Q: How can a binder cover a patch of β-sheet where hydrophobic side chains lie among charged ones? The target is ribosome hibernation promoting factor from Ectothiorhodospiraceae, and the binder is a helical 74-residue miniprotein.

Target: MHINLTGRHVDISPGLKSFVMQKLERVVRHFDQITNMHVIVSAEKQSHRAEATWHVAGADMFAEASHPDLRGAITVLIDRIDGQVRKHKDKKSDHDRTKVDNLALREKADRQADESEREVEDDA

Starting binder: PRKEIEEALETLRKLGPKDPLYGMLVFRLKQYIYEKIGKINKEKAEKAVDKLVEAVKRGDLSKETIREIVRILQ

Predicted structure:
Amino acid sequence: MHINLTGRHVDISPGLKSFVMQKLERVVRHFDQITNMHVIVSAEKQSHRAEATWHVAGADMFAEASHPDLRGAITVLIDRIDGQVRKHKDKKSDHDRTKVDNLALREKADRQADESEREVEDDA
Amino acid sequence: PRKEIEEALETLRKLGPKDPLYGMLVFRLKQYIYEKIGKINKEKAEKAVDKLVEAVKRGDLSKETIREIVRILQ
Repeated sequence: MHINLTGRHVDISPGLKSFVMQKLERVVRHFDQITNMHVIVSAEKQSHRAEATWHVAGADMFAEASHPDLRGAITVLIDRIDGQVRKHKDKKSDHDRTKVDNLALREKADRQADESEREVEDDA
Repeated sequence: PRKEIEEALETLRKLGPKDPLYGMLVFRLKQYIYEKIGKINKEKAEKAVDKLVEAVKRGDLSKETIREIVRILQ
């Protein structure tokens, strides 16, 4: 699994990256469909924020957490990722039958997220 | 990339913070700014992202705020 870790007003040390990797390994050990994850960690005046997106068969997922300290924010984020991944796996193992269609949807979703697909509904 | 960023900001403004996709789209826009602008000028990208984050927290992503963010990216 590959993790893209970005800091906003936070230096990404090798120790911090190792901490994130160790925590995520527990979660993704059971879910080999997750190959890439993007994480942003941020320092704010009185708190830290951690946010992540990842892709699983046919779906883009998102989680976030805040905590007074950075490692706390990451720990809460990982717990939220774990909960969402478990819920998605239960759904997939029941009925996820269109793997070819899921691949095409993933490519389309990445392009749409980049282009902000929702302005089409609107009013220009 | 500035035009795409402006279009994405307008989509976020119209979508509103109650939509379940709002948080993910804000994340994707921050990531896009870092990737497209941050590789050339990290300070400019951070300044734009900070302005976006402030606006999202206040619920005040107006057309004027969008213009300010786009101006930072010039």

A: It has to bury nonpolar surface while leaving charges with water or a partner. All structures here are predicted, and the outcomes are computed from them rather than measured. Each round edits the best design so far, called the reference.

Q: How does changing binder Arg28 to Tyr affect affinity?

A: It probably lowers it sharply. Arg28, on helix 2, forms a salt bridge with target Asp60, while the variant has no reliable placement. Losing that charge pair is a plausible cause.

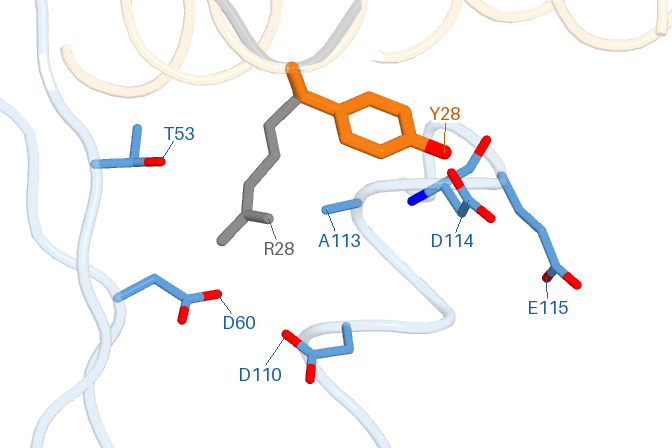
Arg28 to Tyr, overlaid on the earlier pose near target Thr53 and Asp60, with the old side chain gray, the new orange and target residues blue. Throughout, dashed lines are the polar contacts of just the one model drawn; the text follows the consensus of the predictions, so the two can differ.

Q: Assume Thr11 to Ile, Arg28 to Lys and Tyr34 to His are introduced. Is binding predicted to drop?

A: Yes, steeply. The original residues touch target Glu119, Asp60 and Thr6, respectively, and no convincing complex emerges without them. Lysine keeps the charge, but any of the three edits could be responsible.

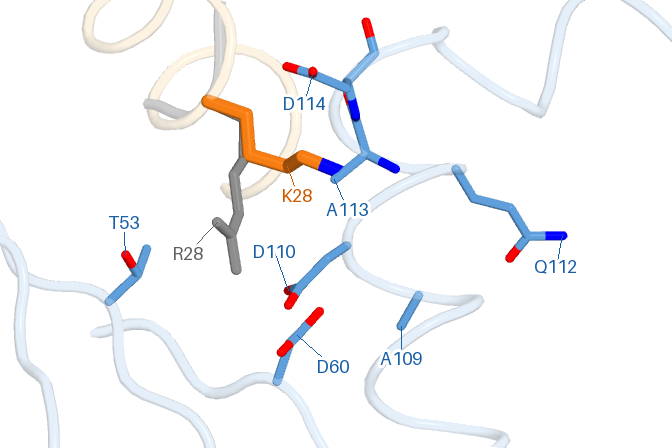
Arg28 to Lys, overlaid on the earlier pose near target Thr53 and Asp60.

Q: Were the binder to carry Leu15 to Ile and Phe27 to Leu, how would it fare?

A: Likely worse than the reference. Leu15 has no stable contact, whereas Phe27 lies against target His38, Val39, Ile40, Glu51, Ala52, Thr53 and Phe62. Leucine may cover that patch poorly, though the pose is uncertain and neither edit is isolated.

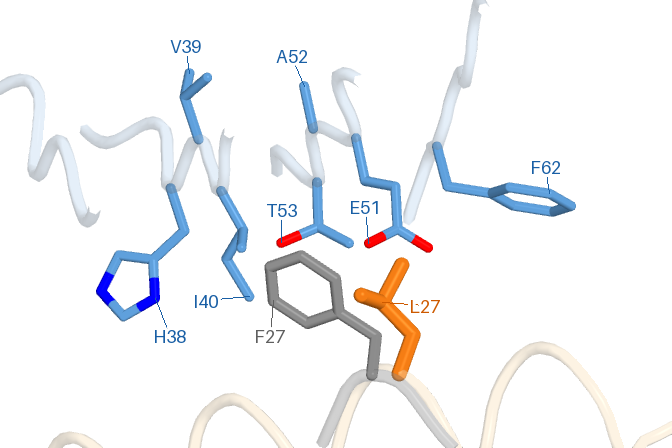
Phe27 to Leu among target His38, Ile40, Thr53 and Phe62.

Q: Describe the change in predicted affinity from Val49 to Leu.

A: It holds about steady, so valine stays. On helix 3, leucine rests more fully against target Arg8, which gains bonds to binder Tyr34 and Glu46 as the pose shifts. Binder Asp50 and Val53 lose packing against target His9 and Arg8, perhaps cancelling the gains.

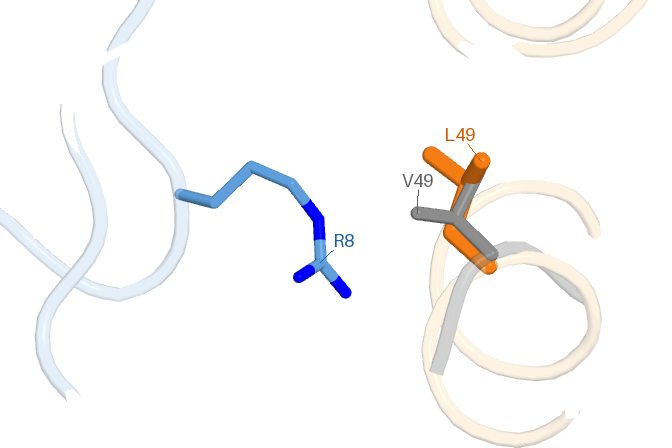
Val49 to Leu beside target Arg8, overlaid in the new pose.

Q: How does Gln31 to Arg change affinity?

A: It probably leaves it about unchanged, and glutamine stays. Both residues hydrogen-bond to target His38 from helix 2. Arginine also reaches target Ile40 in a shifted pose, without evident benefit.

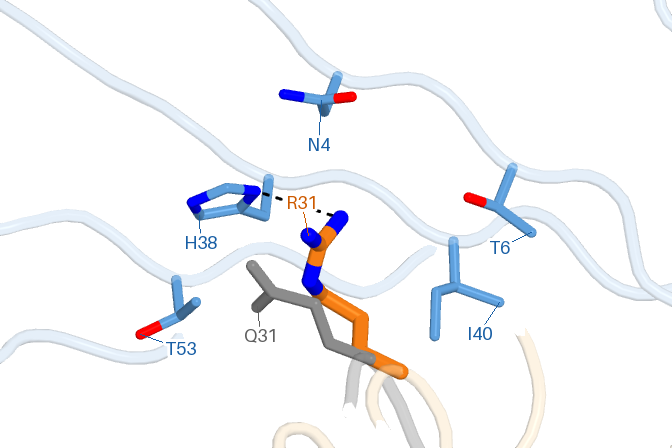
Gln31 to Arg near target His38 and Ile40.

Q: Assume Thr11 to Asn, Arg28 to Trp and Gln31 to Asn. Is binding predicted to drop?

A: Yes, by a wide margin. The reference uses these positions to contact target Glu119, Asp60 and His38, and the variant cannot be placed reliably. Removing the salt bridge may contribute, but its share is unknown.

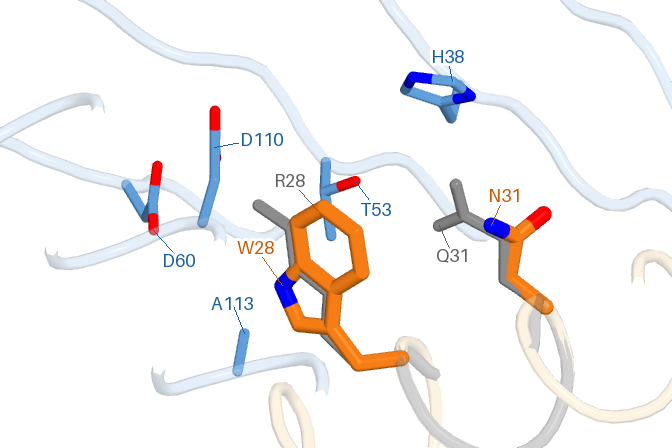
Arg28 to Trp and Gln31 to Asn, overlaid on the earlier pose near target His38 and Asp60.

Q: With Met24 to Arg, Leu25 to Glu and Glu46 to Asp, how would the binder fare?

A: Likely better than the reference, and all three carry forward. On helix 2, Met24 lies against target Asp60, Met61 and Phe62. Arginine gives up the Met61 contact but hydrogen-bonds to the Asp60 backbone. Binder Glu25 newly meets target Leu105, and Asp46 grazes the target from Gly7 to His9.

The pose also shifts, letting binder Lys42 bond to the target's Gly7 backbone and Val49 settle against target Arg8. The added hydrogen bonds may help, but no single edit can take the credit.

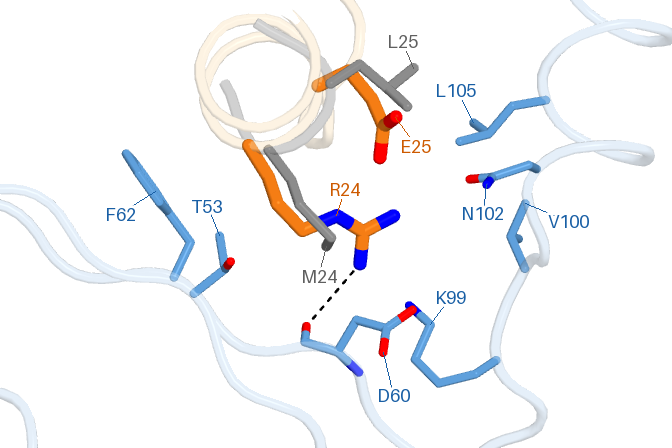
Met24 to Arg and Leu25 to Glu, overlaid in the new pose near target Asp60, Phe62 and Leu105.

Q: Describe what Glu25 to Asp and Asp46 to Gly do to predicted affinity.

A: It falls sharply, leaving no dependable pose. The modest contacts these positions have just gained hardly explain so large a loss. Both edits introduce poorer helix formers, which might matter.

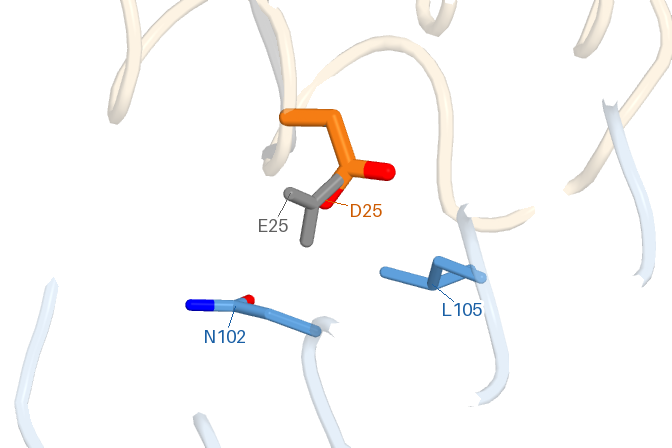
Glu25 to Asp, overlaid on the earlier pose near target Asn102 and Leu105.

Q: How does Arg28 to Phe change affinity?

A: It probably lowers it. In a shifted pose, the ring touches target Thr53 and Asp60 but cannot form arginine's salt bridge. Together with the tyrosine result, this suggests that aromatic packing cannot replace the charge.

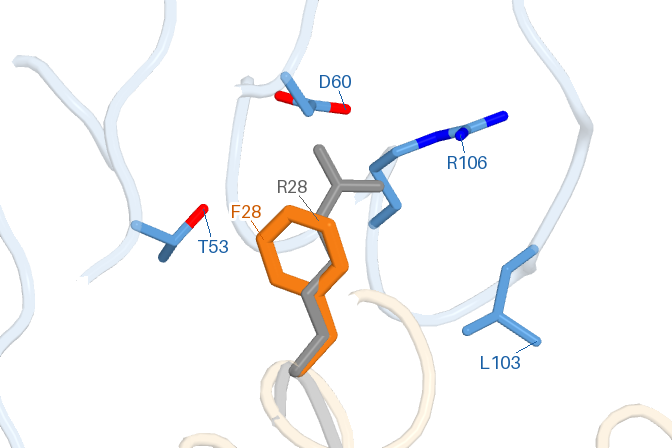
Arg28 to Phe, overlaid in the new pose near target Thr53 and Asp60.

Q: Assume Gly23 to Lys and Arg58 to Asn. Is binding predicted to drop?

A: No, it's predicted to rise, and both edits join the reference. Gly23, on helix 2, only brushes target Phe62. Lysine lays its chain against that ring and pairs its charge with target Glu64. Binder position 58 has no lasting contact either way, so lysine is the likelier contributor, though this round does not separate them.

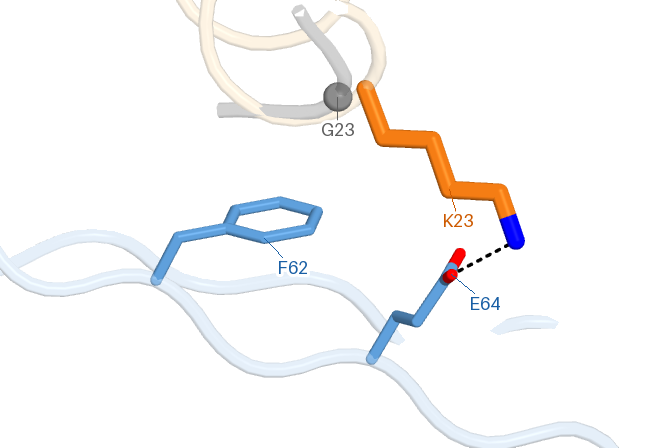
Gly23 to Lys beside target Phe62 and Glu64.

Q: Were the binder to carry Lys30 to Arg, how would it fare?

A: Likely far worse than the reference. This helix 2 position keeps its salt bridge to target Glu51, but arginine brings positive charge close to target Arg8. Binder Asp50 also loses packing against target His9. Repulsion and that loss may outweigh new contacts from binder Thr11 and Lys14.

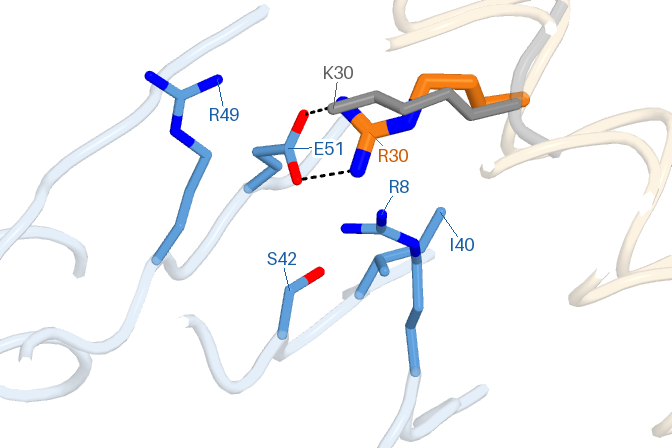
Lys30 to Arg near target Arg8 and Glu51.

Q: Describe the predicted effect of Lys23 to Gly with Asp50 to Glu.

A: Predicted affinity falls steeply, and the placement becomes uncertain. Glycine removes the side chain that meets target Phe62 and Glu64. Asp50, on helix 3, pairs with target Arg8 and hydrogen-bonds to target His9, an arrangement that longer glutamate may not fit. Either edit could matter.

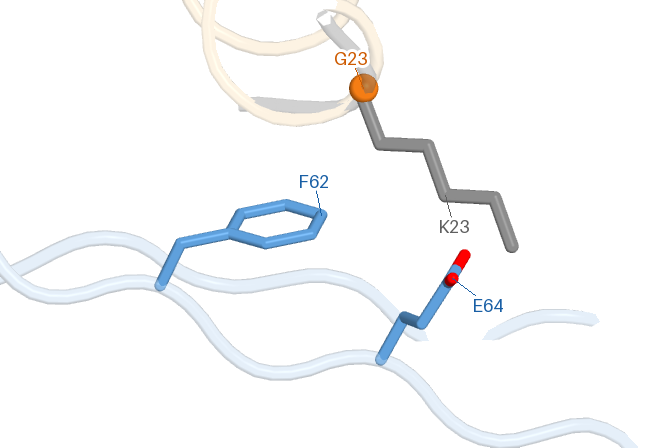
Lys23 to Gly, overlaid on the earlier pose beside target Phe62 and Glu64.

Q: How do Gln31 to Arg and Glu35 to Tyr change affinity?

A: They probably lower it greatly. Gln31 touches target His38, Glu35 has no regular partner, and the variant finds no credible pose. Arg31 alone is neutral in an earlier background, so suspicion falls on Tyr35 or the combination, but the contacts offer no explanation.

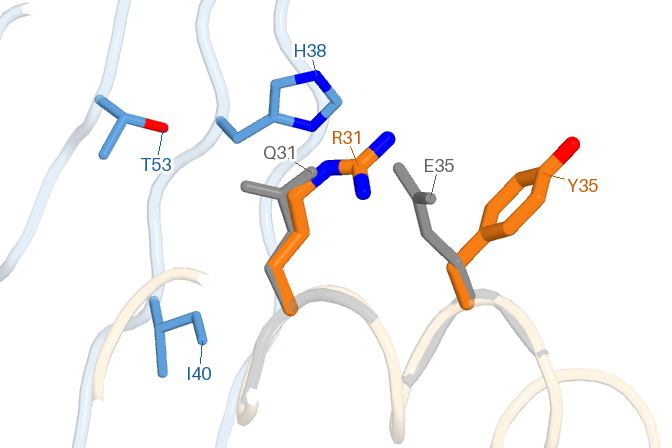
Gln31 to Arg and Glu35 to Tyr, overlaid on the earlier pose near target His38 and Ile40.

Q: Assume Phe27 to Met and Asp50 to Thr. Is binding predicted to drop?

A: Yes, heavily, with no trustworthy complex. The binder loses both the ring spanning the target's strands and the charge paired with target Arg8. Their separate costs are unknown.

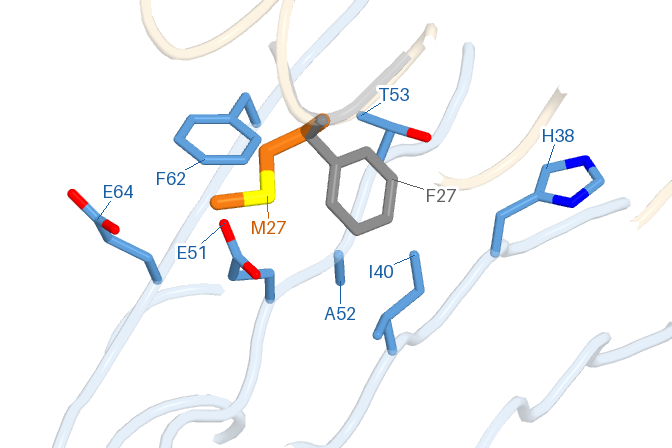
Phe27 to Met, overlaid on the earlier pose among target Ile40, Thr53 and Phe62.

Q: With Lys23 to Asn and Glu25 to Arg, how would the binder fare?

A: Likely much worse than the reference. The pose shifts, and asparagine only skims target Phe62, with no salt bridge to target Glu64. Binder Glu25 has no steady contact in this reference, and arginine scarcely reaches target Glu117. This fits a role for Lys23, though the charge reversal may also hurt.

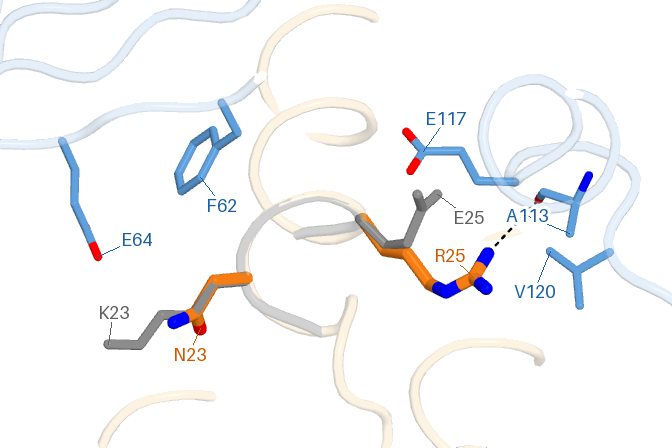
Lys23 to Asn and Glu25 to Arg, overlaid in the new pose with target Phe62, Glu64 and Glu117.

Q: Describe the change in predicted affinity from Gln31 to Leu.

A: It rises, and the edit is kept. Leucine retains the contact with target His38 and adds target Ile40, although binder Phe27 loses touch with that histidine. Arginine reaches Ile40 too without a gain, so leucine's compact, nonpolar character may be what helps.

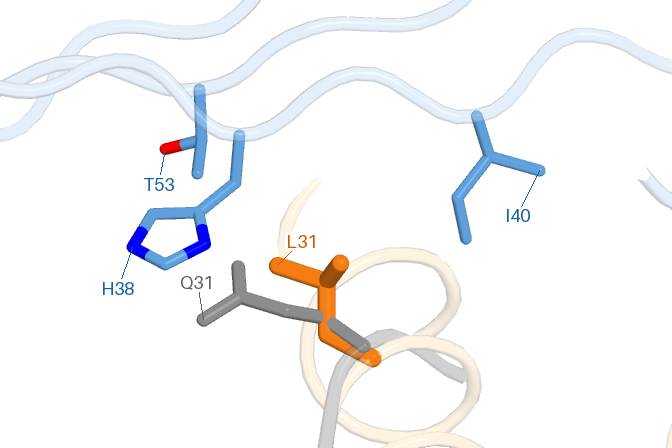
Gln31 to Leu near target His38, Ile40 and Thr53.

Q: Which design is best overall?

A: The one combining Gly23 to Lys, Met24 to Arg, Leu25 to Glu, Gln31 to Leu, Glu46 to Asp and Arg58 to Asn. It is predicted to bind far better than the start, with a confidently modelled interface.

Final binder: PRKEIEEALETLRKLGPKDPLYKREVFRLKLYIYEKIGKINKEKADKAVDKLVEAVKNGDLSKETIREIVRILQ

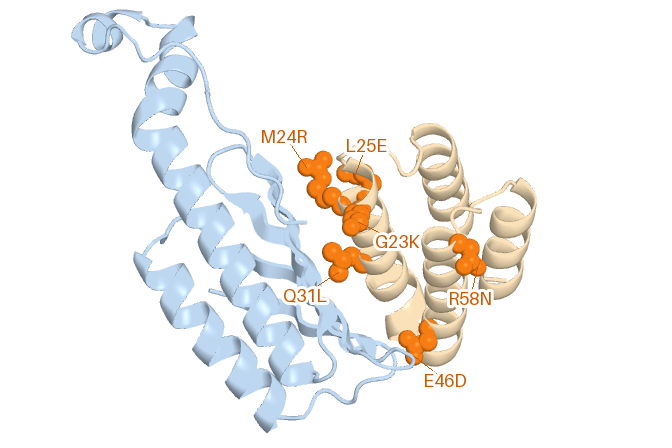
The final complex, with the target pale blue, the binder pale orange and side chains that differ from the start as orange spheres.

Q: What does this target want from a binder?

A: The predictions favor a nonpolar center on helix 2, with Phe27 over target Ile40, Thr53 and Phe62, and Leu31 against target His38 and Ile40. Matched charges surround it: binder Lys23, Arg28, Lys30, Asp50 and Lys57 pair with target Glu64, Asp60, Glu51, Arg8 and Glu44, respectively. Binder Arg24 and Lys42 hydrogen-bond to the target's backbone, while Tyr34 and Val49 cover target Arg8.

Single edits argue against aromatics at binder position 28 and arginine at 30. Combined edits suggest, less firmly, keeping Lys23, Phe27 and Asp50. Even an edit that preserves charge can be costly in these models, so a side chain's reach and neighbors deserve as much attention as its sign.